# A minibinder against ribosomal protein uS11c

The starting design is a 63-residue minibinder that lays a short strand and two helices against small ribosomal subunit protein uS11c from Welwitschia mirabilis. All structures and binding effects described here are computed, not measured.

Target sequence: MKPRLLNSFRGYRYRYRYRYGYRRKKPEIRNIDKGIIHILASFNNTIITVTDVKGHVIYWSSAGACGFKGPKKGSAFAAQKATESVIYRVVIKRAAVLITGCGKGRDAALRVIQHNRIPIRAVVDITPNPHNGCRPPAKRRV

Starting design: QEFDAGQLSLKQREEITFYLKNNIRFFERYAAEHPGTDEGREGADNLAQVKQTLRSFERMFQQ

A model of the two together, with the target as the first chain:
């Protein structure tokens, strides 16, 4: 069985950009037709991952990867920066958003996605607590 | 346009499981390829959280 060469090249390109150390600003913009934006907003971190519909990770980042440390990794501001760093590297014609977790970064990441006018088909909350769920402040009614 | 996990069709549950498993596979490889670095530790932390997410997601549909 052959491994997927694209995954290897994606890992190399991501690592290559990071390895330069001075954060080369020459972006590799990835264009995808349909994509999934994964938001994992834990208490201690926010992680943003973009995949295509075949499940290949196109780009990812996190509050930690953006240099936030300790309690600040869970902040709304850190989530904003992590989300910006991801969505500025991709152009997505149609997106679905998968959200996990009740951290402060949850709403912040969604706000960034909405502000950048990414066409969102659906937002699915898969937070793992069916008893309580994330009961956010009453900020939205559907 | 916002859905809770309990509103998902069987096909949608399978698709989400597929994406979670692919994230796990990616971050397993990423952490293994970056040993002893902050980047590798971030990947490993993400891996652990996505694994927990997958377990919890699968448990939602046992009952």

The binder's strand pairs with the backbone of target V123 and D125. Its first helix crosses the target's sheet, placing Y19 against target I36 and H38, and F26, F27 and Y30 around target W60. On the second helix, E42 forms hydrogen bonds with target N45 and S62 and a salt bridge with target K73.

Every mutation is in the binder, and each design is compared with the baseline, the best design so far.

## The strand and the polar contacts

Predicted affinity after F3Y/E39I is unchanged. Binder Y3 keeps the backbone pairing but loses contact with target A122, while binder position 39 moves from target Y18 to W60 and A65. These changes may be minor or may offset each other, and the starting design remains the baseline.

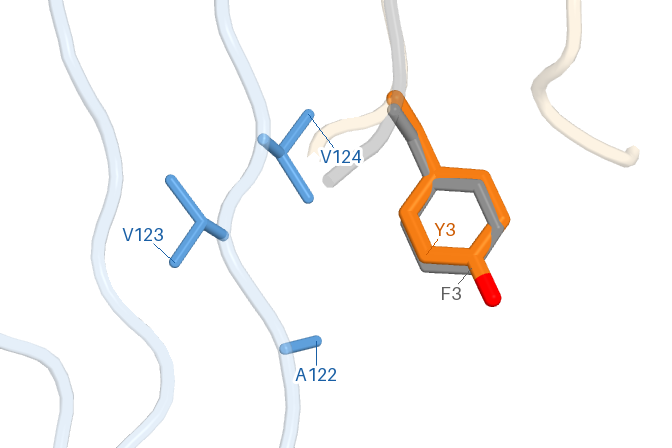
F3Y beside target A122, V123 and V124, with the old side chain in gray, the new one in orange and target residues in blue. Each close-up shows one of several predicted models, with close polar atoms joined by dashes; the description keeps to bonds found in a majority of the models.

The H34N/E42D/T53N mutations are neutral with respect to computed affinity. Binder N34 gives up the contact with target R15, and binder N53 hydrogen-bonds to target T100, where threonine only rested. Though shorter than glutamate, binder D42 still reaches target N45, S62 and K73, which may explain why little changes.

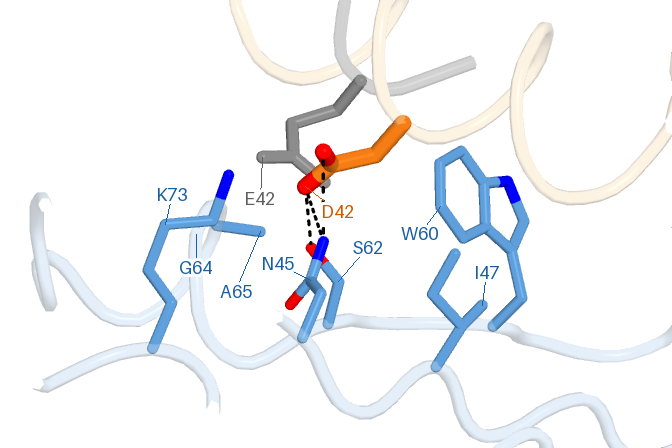
E42D among target N45, W60, S62 and K73.

Design Q1I/N23Q shows a loss in predicted affinity. Binder I1 settles against target V123 and D125, while binder Q23 lies against target H38 and T49 without asparagine's hydrogen bond to H38. Binder I16 and L20 also lose touch with target I126. The longer amide may displace the helix, but its effect cannot be separated from that of Q1I.

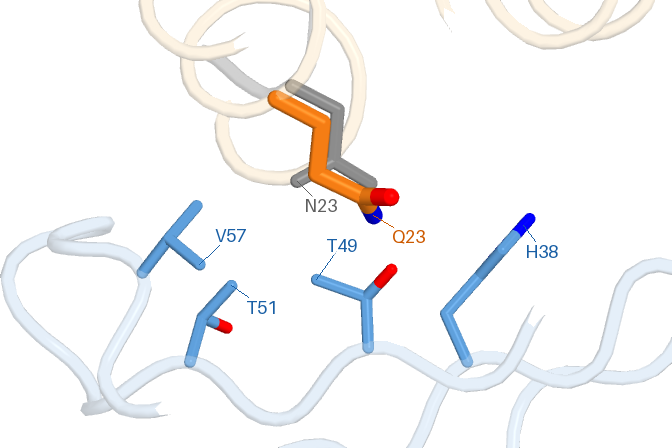
N23Q with target H38, T49, T51 and V57.

Modelled binding under D4R is slightly improved. Binder D4 sits close to target D125, which is also negatively charged, whereas arginine only grazes that residue. Relief of repulsion is therefore a likelier cause than a new attraction. D4R joins the baseline.

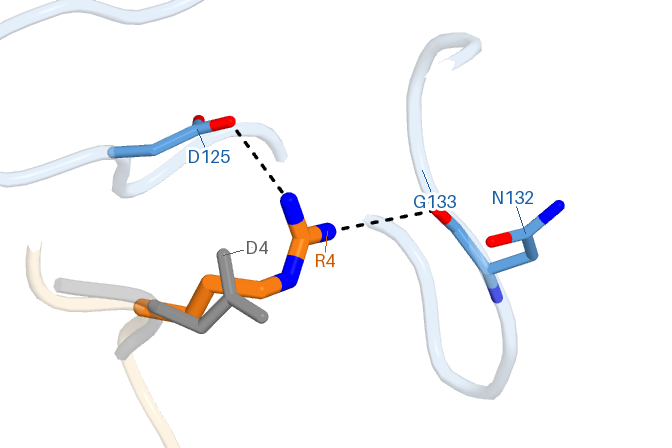
D4R near target D125, N132 and G133.

## The helices across the sheet

Design Y19S/F27V/D45Y is predicted to be a severely compromised binder. In the baseline, binder Y19 covers target I36, H38, V53 and G55, binder F27 meets target T49 and W60, and binder D45 hardly engages. The mutated design cannot be placed reliably on the target. Removing two aromatic rings plausibly costs too much nonpolar surface, although the bulky new tyrosine may contribute.

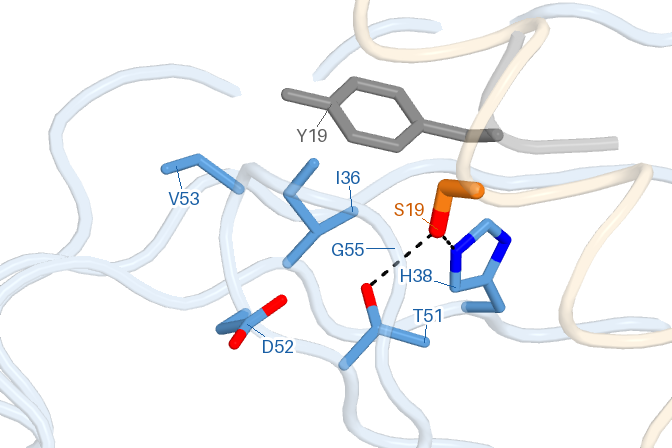
Y19S with target I36, H38, V53 and G55.

Computed affinity after Q1L/E42Q is about the same. Binder position 1 keeps its backbone hydrogen bond to target V123. Binder Q42 loses the salt bridge to target K73 and the bonds to N45 and S62, but hydrogen-bonds to the backbone of target G64 and A65, which may compensate.

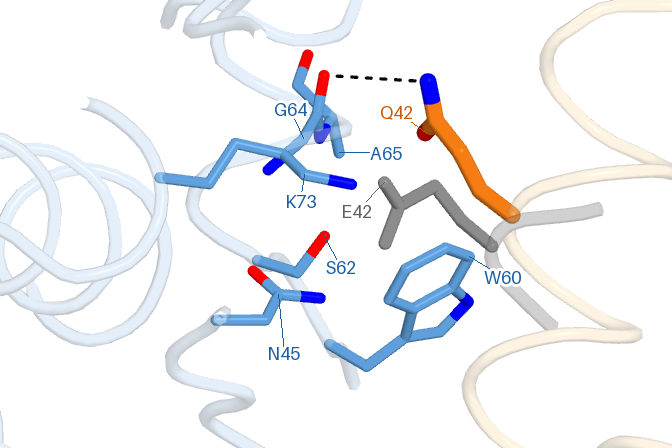
E42Q among target N45, S62, G64, A65 and K73.

The Q1L/Y19L/N46A mutations enhance predicted affinity, and all three enter the baseline. Binder L1 retains the backbone bond to target V123, and binder A46 touches target I47 as asparagine does. Binder L19 keeps only target I36 from tyrosine's broad footprint. Nearby, binder N22 gains a hydrogen bond to the backbone of target K54, while binder N23 loses its bond to target H38. Leucine and alanine may suit the target's isoleucines because they bury no polar side-chain group, but no single mutation can take the credit.

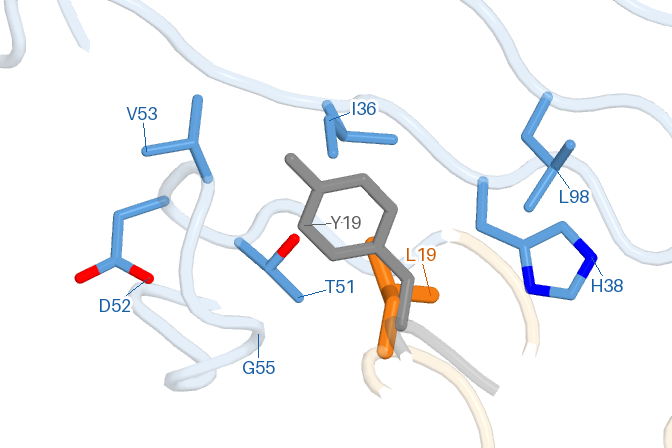
Y19L with target I36, H38, V53 and L98.

## The strand edge and the tryptophan patch

Design F3W/N23L shows essentially no change in modelled affinity. Binder W3 spreads over target V124, D125 and I126, but the backbone pairing with V123 is lost, as is the bond from binder A5 to target D125. Binder L23 rests on target H38, which the baseline asparagine only brushes. Added side-chain contact may balance poorer strand pairing.

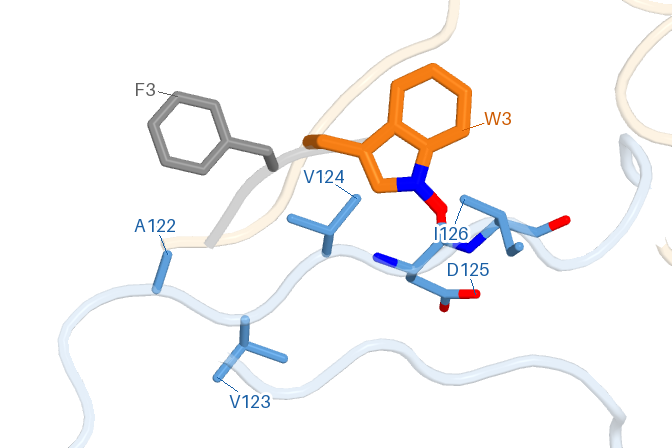
F3W along target A122 to I126.

Binding under F26L is predicted to be greatly impaired. Binder F26 lies against target V57 and W60, and with leucine no dependable bound arrangement emerges. This lone mutation isolates the position. Leucine is also hydrophobic, so the patch appears to need the size or flat face of an aromatic ring.

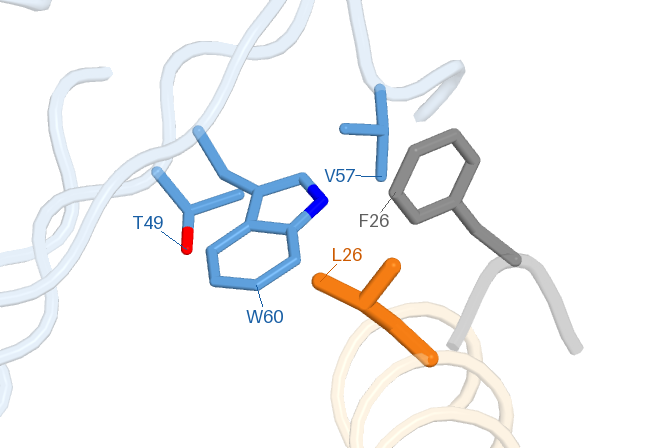
F26L beside target T49, V57 and W60.

Design L1Q/F3L behaves in the predictions as a slightly improved binder and becomes the baseline. The restored binder Q1 keeps the backbone bond to target V123. Binder L3 preserves the strand pairing and the contact with target V124, though not with A122, and binder N23 regains its hydrogen bond to target H38. The strand evidently needs no ring here, but the contacts do not clearly explain the small gain.

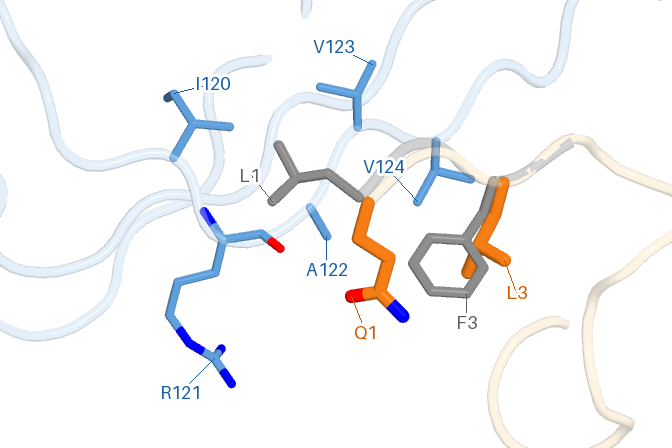
L1Q/F3L along target I120 to V124.

Expected affinity after K11A/N23L/Y30K is unchanged. Binder position 11 has no lasting target contact in either form. Binder L23 replaces the hydrogen bond to target H38 with nonpolar contact, and binder K30 scarcely reaches target W60, against which tyrosine sits. The ring at binder position 30 thus seems much less important than the one at 26.

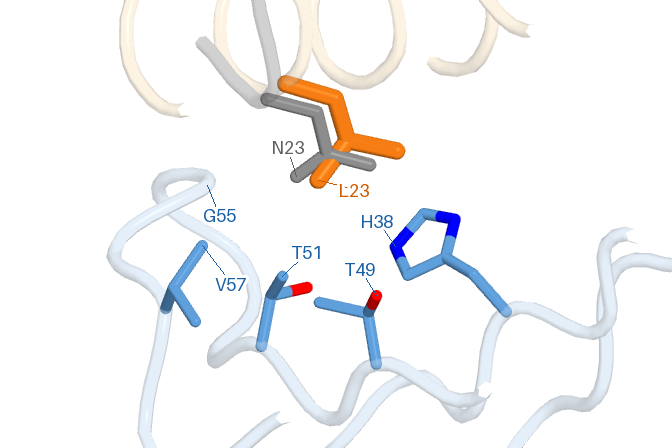
N23L with target H38, T49, T51 and V57.

The F26W/D45R mutations reduce computed affinity. Binder W26 still meets target V57 and W60. Binder R45 loses aspartate's hydrogen bond to target N45 and brings positive charge near target K73, and the baseline's salt bridge from binder D38 to target K69 disappears. Repulsion is a plausible cause, though the larger ring may also fit less well.

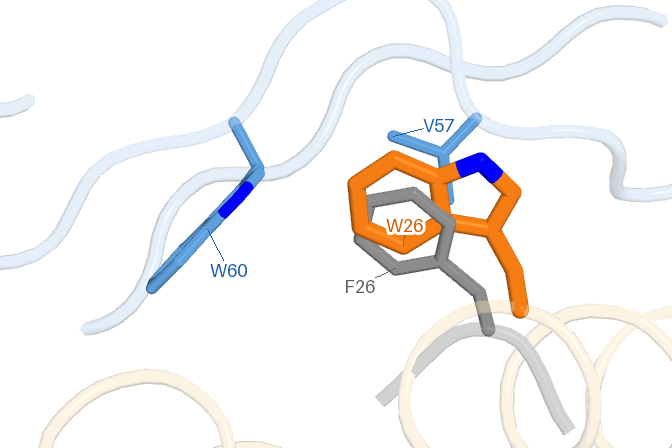
F26W against target V57 and W60.

## Contacts with the target's lysines

Design F18Q shows no appreciable change in predicted affinity. Binder F18 leans on target K54, whereas glutamine finds no stable partner. Contact with this flexible loop lysine probably contributes little, and the baseline stands.

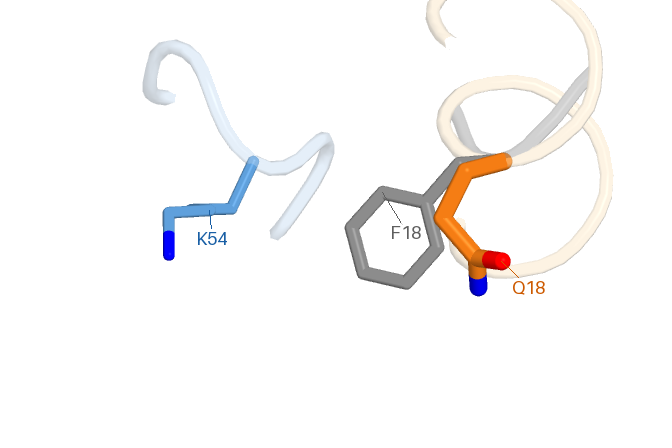
F18Q beside target K54.

Modelled binding under Q1L/E42R is preserved, and the baseline again stands. Binder L1 maintains the backbone bond to target V123. Binder R42 stays against target G64 and A65 but gives up the polar contacts with target N45, S62 and K73. The contacts do not explain why charge reversal is tolerated, although exposed polar bonds often add little because water competes for them.

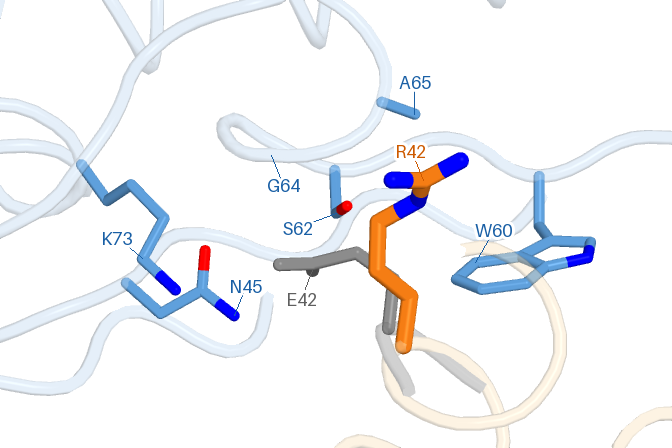
E42R among target N45, S62, G64, A65 and K73.

## The whole interface

The best design carries F3L/D4R/Y19L/N46A. It is predicted to bind far better than the starting design, and its interface is modelled with confidence.

Final design: QELRAGQLSLKQREEITFLLKNNIRFFERYAAEHPGTDEGREGADALAQVKQTLRSFERMFQQ

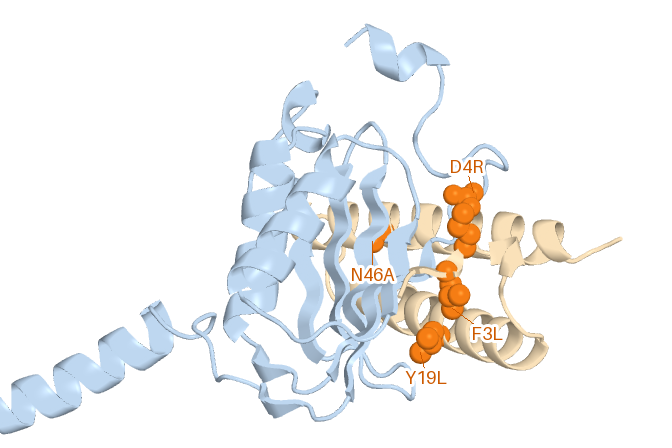
The final complex, with the target in pale blue, the binder in pale orange and side chains that differ from the start as orange spheres.

The predictions favor a binder that pairs its strand with target V123 and D125 and holds phenylalanine at position 26 against target V57 and W60. On the binder's strand, leucine suffices at position 3, and arginine is slightly preferred to aspartate at position 4. Leucine at binder position 19 and alanine at 46, facing target I36 and I47, are favored in combination. Binder positions 18, 30 and 42 appear permissive, and position 23 accepts asparagine or leucine.

The clearest things to avoid are leucine at binder position 26 and, more mildly, an acid at position 4 beside target D125. With less certainty, because these mutations come in groups, the predictions also disfavor shrinking binder positions 19 and 27 to serine and valine, tyrosine or arginine at 45, tryptophan at 26, and isoleucine at 1 together with glutamine at 23.